A tryptophan stood at one edge of the binding site on an archaeal peptidyl-tRNA hydrolase, near the end of a helix whose earlier turns were rich in glycine. A 93-residue minibinder with four helices covered this surface and the neighbouring strands. Structures and outcomes alike were computed, so each verdict reflects a modelled interface rather than an experiment.

Target sequence: MNSADDEIKFVVVVRKDLGMGVGKIAGQVGHACSTVVWENPDRVANWFKYGNQKKAILKVQSESELIEIIKKAQAYGIITTIIRDAGKTQIEPNTMTCCGFGPDYSTKLDRLTGHLKLL

Starting binder, the initial running best: DAEAEADAASAALMQPFEDALEESDDPEAVFEEYKKNGRALMKAMVQEYYRENGIEMDEEKQEQRVELGHQMFFGSDEFAEIFLSIYEEEKNQ

Computed backbone of the complex, before any changes:
Amino acid sequence: MNSADDEIKFVVVVRKDLGMGVGKIAGQVGHACSTVVWENPDRVANWFKYGNQKKAILKVQSESELIEIIKKAQAYGIITTIIRDAGKTQIEPNTMTCCGFGPDYSTKLDRLTGHLKLL
Amino acid sequence: DAEAEADAASAALMQPFEDALEESDDPEAVFEEYKKNGRALMKAMVQEYYRENGIEMDEEKQEQRVELGHQMFFGSDEFAEIFLSIYEEEKNQ
């Protein structure tokens, strides 16, 4: 039995088109991590306890591409954690910058995000 | 307004880390320092989140979330490696 099909991972999809610097990207991903823990602690606990704690950061090139992925995730029952910028830095306030997906089974997430490239 | 103020407070918690990464000649050292202190940072972010949403939570549940958030963001080299790779790309442009 291939254990990779049972892995649980957390995926963050970042809008590369916004041109965020590395510090801003790290901050937005950090917000996604704190938010998913707050909103879905049992799912994150499963990711920590029963998986290899897999995580990835992927990219998209537009808001509409990210929204389409979010809609598919919600239709599949995958947790979405949408992060919007507070407006103190490089981009306009209330801009959707990234979204966390899961934690969930890797095979389920791959159907959603497997065509995206790594950040 | 209150939403804008709450968002600004959350951003202020991450801003020193963001600035240090953007400005440093040694981003690995920046990441290592924030990893060592990452529980305190994650605790502040979790507390700010529940404050922004008007939710009360006991100390034990807060600590559980802090540990999980710390493990998710800092718990392996996967995110650090990605951020360092972005840093090198930006430096070369």

The first design carried E22K+L68F. Binder Glu22 had hydrogen-bonded to the backbone of target Val22 and Gly23, while Leu68 had rested against target Val37, Val44, Ala45 and Phe48. Predicted stability was essentially unchanged, and the starting binder remained the running best. Lys22 made no steady contact, whereas Phe68 kept the leucine's partners, suggesting room for a ring in that patch.

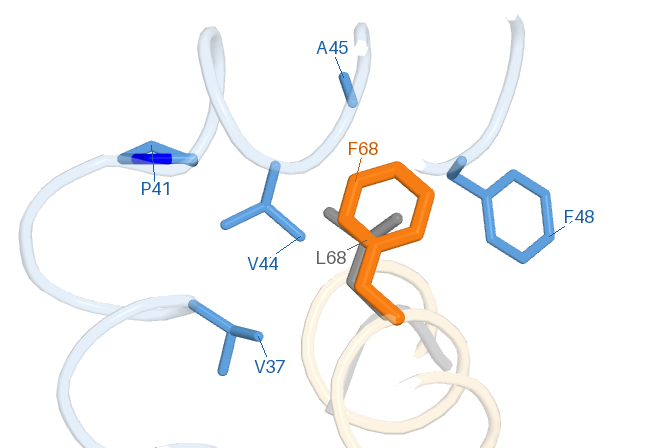
L68F is shown with the old side chain in gray, the new one in orange, and target Val37, Val44, Ala45 and Phe48 in blue. Throughout, dashed lines are the polar contacts of just the one model drawn; the text follows the consensus of the predictions, so the two can differ.

Y49E+F83R replaced two aromatic residues. Binder Tyr49 had touched target Trp38 and hydrogen-bonded to Glu39, and Phe83 had contacted target Ala26, Val29 and Ile57. The pair was predicted to destabilize the complex severely and was dropped. The binder could no longer be placed reliably. Charges on nonpolar surfaces were a plausible cause, although neither change could be blamed individually.

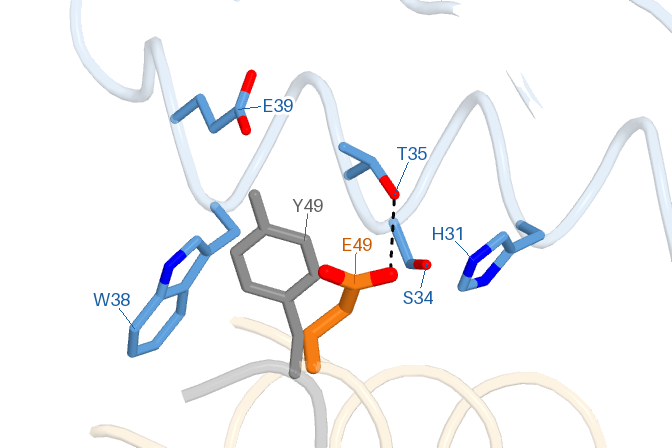
Y49E is shown near target Thr35, Trp38 and Glu39.

Next came M14F+M45I. Binder Met14 had lain against target Gly27, and Met45 against target His31 and Ser34. These changes were predicted to stabilize the complex, and both entered the running best. Phe14 spread across target Gly27, Gly30 and His31, while Ile45 only grazed Ser34. Glycines leave a helix's backbone exposed, which probably suited a flat ring, though this design alone could not apportion the credit.

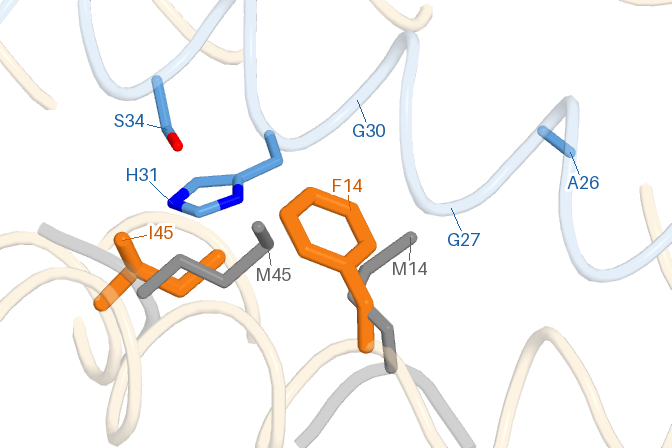
M14F+M45I is shown with target Gly27, Gly30, His31 and Ser34.

F83L changed the binder ring that now contacted target Ile25, Ala26, Val29 and Ile57. It was predicted to destabilize the complex and was set aside. Leucine retained only Ala26, the binder shifted, and its Phe14 lost target Gly30 and His31. Although still hydrophobic, leucine was apparently too small to seat the fourth helix in the same way.

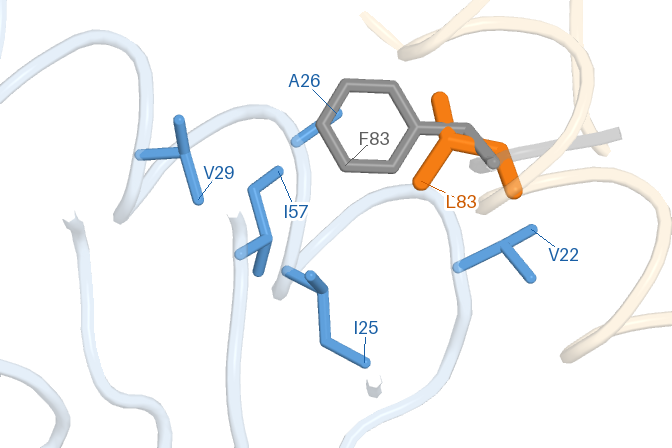
F83L is shown among target Ile25, Ala26, Val29 and Ile57.

M72I+F79Q addressed the region beside the target's strands. Binder Met72 had reached target Phe10, Cys33, Val36, Val44 and Trp47, with a backbone hydrogen bond to Lys55. Binder Phe79 had covered target Val29, Lys55, Ala56 and Ile57. A large destabilization was predicted, so the running best stood. No dependable arrangement emerged to explain it, but a branched isoleucine might have fitted poorly, or a polar glutamine might have left the hydrophobic surface unmatched.

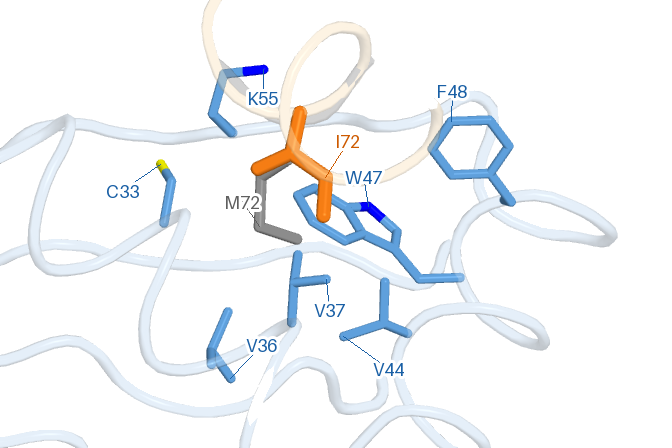
M72I is shown with target Cys33, Val36, Val44 and Trp47.

F14Q put an amide in place of the binder ring lying over target Gly27, Gly30 and His31. This change was predicted to destabilize the complex greatly and was discarded. Gln14 touched only Gly27. A flexible polar chain presumably offered the glycine surface little packing in return for shedding its water.

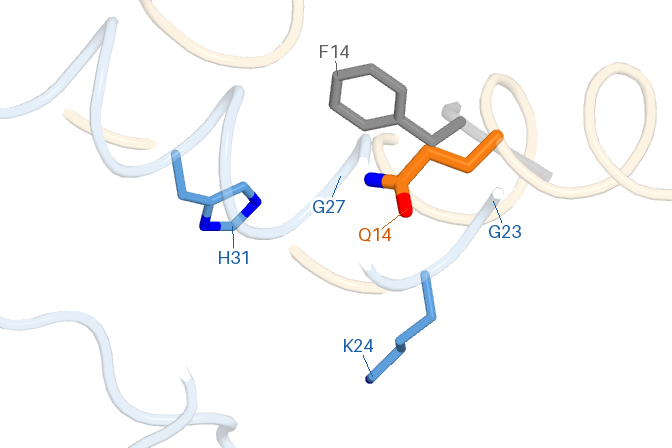
F14Q is shown near target Gly23, Lys24, Gly27 and His31, with the old binder laid onto the new pose.

With F83W, a different aromatic residue faced target Ile25, Ala26, Val29 and Ile57. The prediction was a less stable complex, and phenylalanine stayed. Tryptophan kept all those partners, but binder Phe79 lost target Ala56, Tyr87 lost target Val22, and Gly75 lost its backbone hydrogen bond to target Lys55. The bulkier ring may have pushed its neighbours away from the surface.

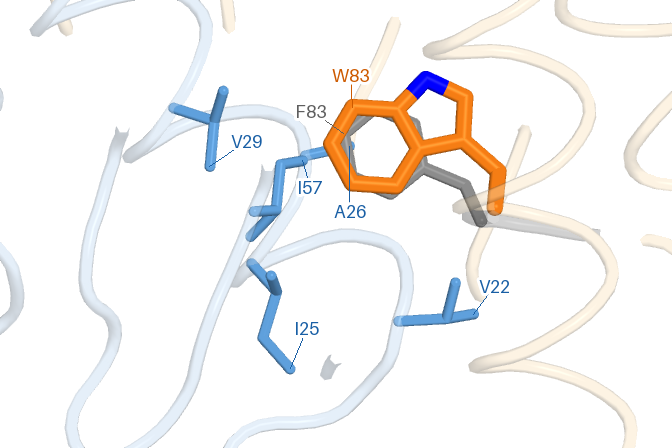
F83W is shown with target Val22, Ile25, Ala26, Val29 and Ile57.

M72Q+G75Y altered the binder methionine in the pocket around target Phe10 and Trp47, together with the glycine bonded to target Lys55. The combination was predicted to destabilize the complex and was not kept. The binder adopted a different pose, in which Tyr75 had no consistent partner. Gln72 hydrogen-bonded to target Gln53 and Lys55 but gave up Phe10, Val36 and Val44. The new bonds seemingly did not repay the lost packing, although replacing the glycine could also have mattered.

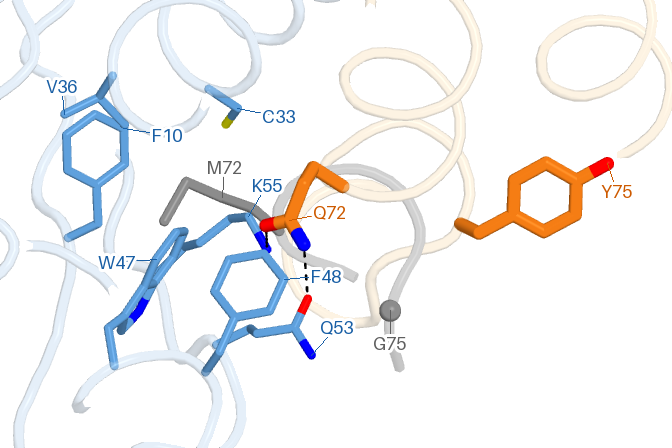
M72Q+G75Y is shown with target Phe10, Cys33, Trp47, Gln53 and Lys55.

F83S returned to the binder ring contacting target Ile25, Ala26, Val29 and Ile57. Serine was predicted to destabilize the complex sharply and was rejected. It merely brushed target Val22, and binder Phe79 slipped off target Lys55 and Ala56. The small polar side chain probably left the hydrophobic patch unfilled, a loss that a new salt bridge from binder Glu89 to target Lys16 did not offset.

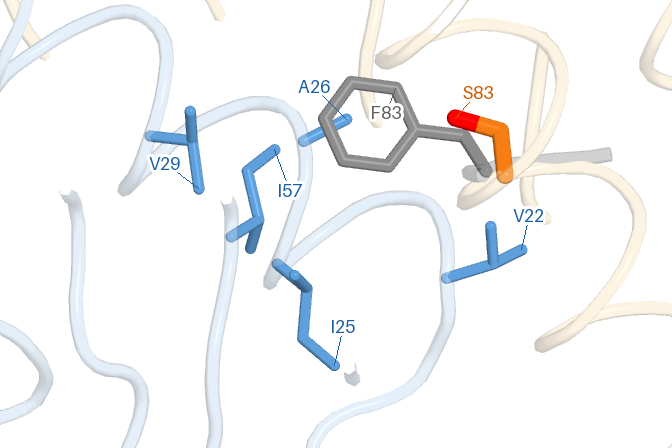
F83S is shown beside target Val22, Ile25, Ala26, Val29 and Ile57.

Y49F concerned the binder tyrosine that, in the running best, leaned on target Trp38 and hydrogen-bonded to Thr35. The change was predicted to stabilize the complex and was carried forward. Phe49 packed against target Ser34, Thr35 and Trp38, and binder Arg65 gained a hydrogen bond to the backbone of target Val37. A hydroxyl is costly to remove from water, and the ring may have settled more comfortably without it.

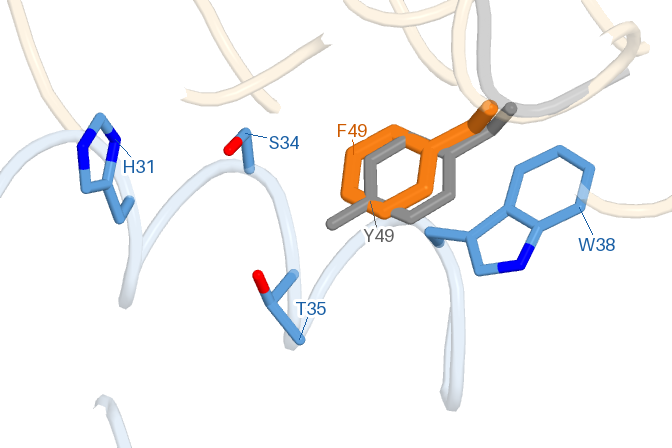
Y49F is shown with target Ser34, Thr35 and Trp38.

Y50Q changed the adjacent binder tyrosine, which also touched target Trp38. It was predicted to leave stability about the same, so Tyr50 remained. Glutamine still lay against Trp38, binder Met57 joined it there, and binder Glu18 formed a salt bridge with target Lys24, while Arg65 lost its new hydrogen bond. This position did not appear to require a ring.

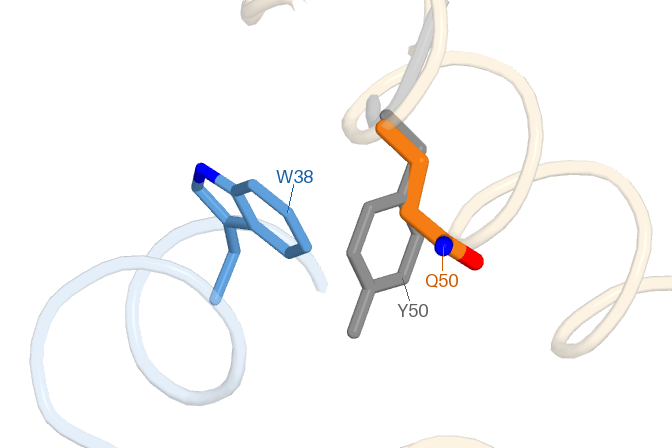
Y50Q is shown beside target Trp38.

S10V changed a serine in the binder's first helix that had no steady contact with the target. Valine was predicted to stabilize the complex and joined the running best. It reached target His31, which binder Phe14 also touched, and probably extended the nonpolar packing by a helical turn.

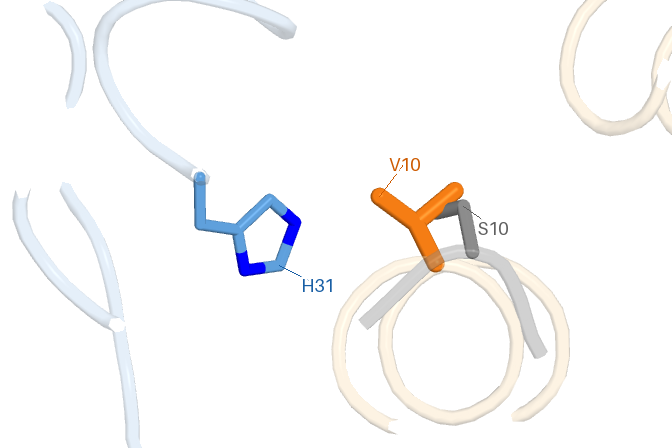
S10V is shown beside target His31.

In L68V, the binder leucine spanning target Val37, Val44, Ala45 and Phe48 became valine. Destabilization was predicted, and the leucine was retained. Val68 touched target Val44, Trp47 and Phe48 but missed Val37 and Ala45. Its shorter reach, perhaps with valine's weaker preference for helices, was the likely cost.

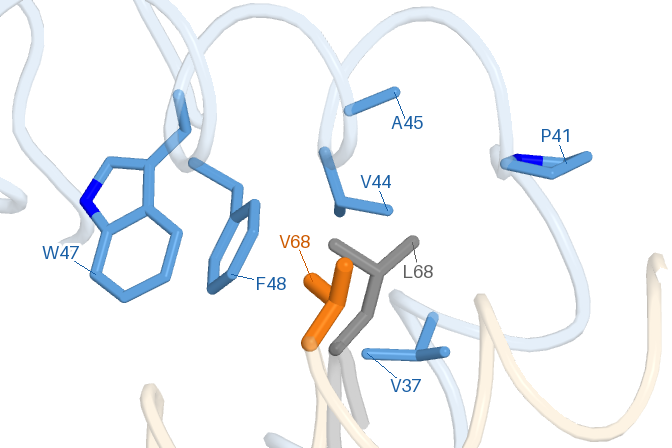
L68V is shown with target Val37, Val44, Ala45, Trp47 and Phe48.

E22D+M72L involved binder Glu22, which touched target Gly21 and bonded to the backbone of Val22 and Gly23, and binder Met72, in the pocket around target Phe10 and Trp47. The predicted effect was neutral, and neither change was adopted. Asp22 kept the bond to Gly23. Leu72 kept target Phe10, Cys33, Trp47 and the backbone bond to Lys55, though not Val36 or Val44. Preserving each residue's chemical character seemed to suffice here.

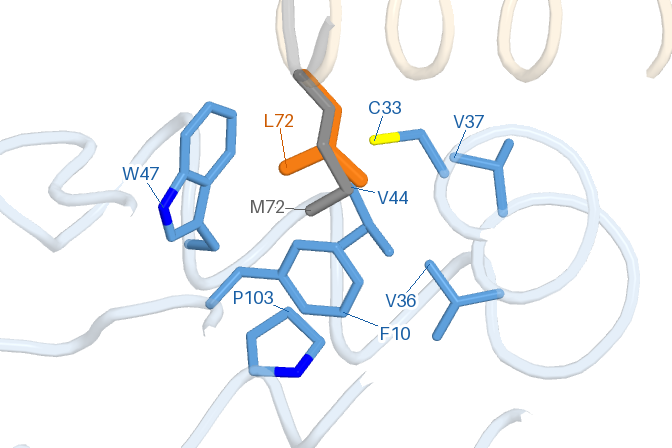
M72L is shown among target Phe10, Cys33, Val36, Val44 and Trp47.

F14M restored the starting residue where the binder's phenylalanine covered target Gly27, Gly30 and His31. The reversal was predicted to destabilize the complex, so Phe14 stayed. Methionine reached the glycines but not His31. Because binder Ile45 was still present, this design isolated position 14 and supported crediting the ring for the earlier gain.

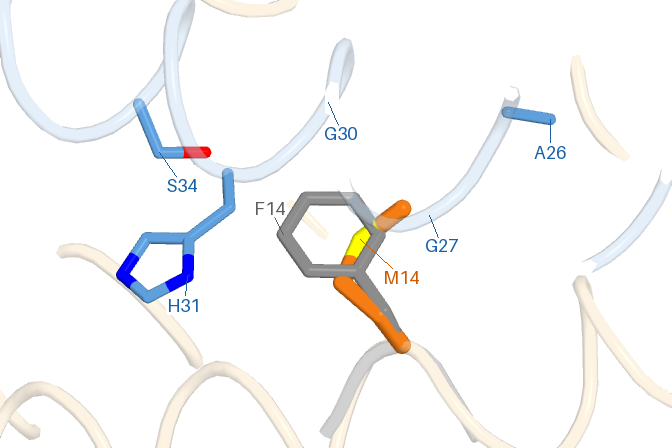
F14M is shown with target Gly27, Gly30 and His31.

M72L+F83L placed leucines where the binder's methionine had met the target's Phe10 pocket and its phenylalanine had covered target Ile25, Ala26, Val29 and Ile57. Together they were predicted to destabilize the complex strongly, and both were dropped. Leu72 touched target Phe10, Cys33 and Trp47 without the backbone bond to Lys55. Leu83 touched target Val22, Ile25 and Ala26 but lost Val29 and Ile57. The earlier designs pointed to F83L as the main liability, possibly aggravated by reduced packing at position 72.

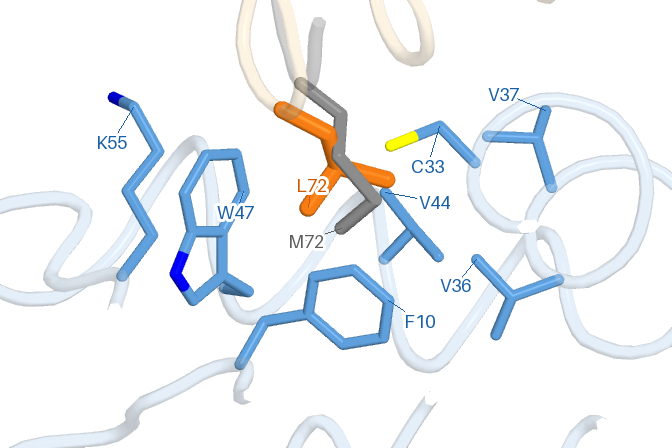
M72L is shown with target Phe10, Cys33, Trp47 and Lys55.

L68A revisited the binder leucine lying on target Val37, Val44, Ala45 and Phe48. Alanine was predicted to destabilize the complex and was not taken forward. Only the contact with Phe48 survived. As with valine, the side chain was probably too short to span the patch.

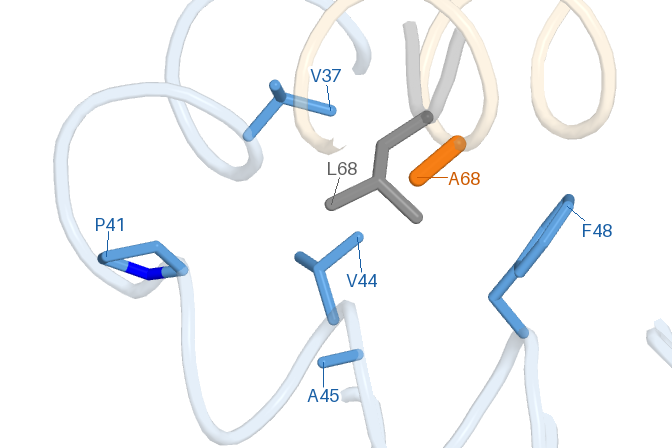
L68A is shown with target Val37, Val44, Ala45 and Phe48.

The best design overall carried S10V+M14F+M45I+Y49F. Its interface was modelled with confidence, and it was predicted to form a far more stable complex than the starting binder.

Final sequence: DAEAEADAAVAALFQPFEDALEESDDPEAVFEEYKKNGRALMKAIVQEFYRENGIEMDEEKQEQRVELGHQMFFGSDEFAEIFLSIYEEEKNQ

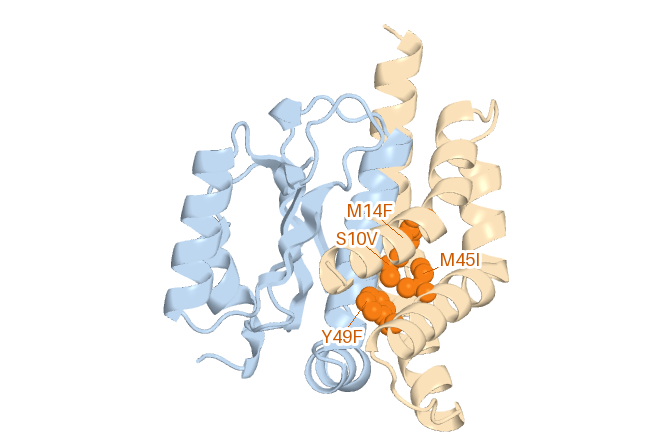
The final complex is shown with the target in pale blue, the binder in pale orange, and the side chains of S10V+M14F+M45I+Y49F as orange spheres.

For this target, the predictions favored hydrophobic side chains closely matched in size to each patch. Binder position 14 did best with phenylalanine over target Gly27, Gly30 and His31, supported by valine at position 10. Position 83 also favored phenylalanine, against target Ile25, Ala26, Val29 and Ile57, over both smaller and larger residues. Beside target Trp38, position 49 preferred a ring without a hydroxyl. Position 68 appeared to need at least leucine's reach, and paired changes suggested keeping methionine or leucine at 72 and phenylalanine at 79. Binder positions 22 and 50 seemed more forgiving. The predictions argued against shrinking the main hydrophobic anchors and, above all, against replacing them with polar or charged residues, even where new hydrogen bonds formed.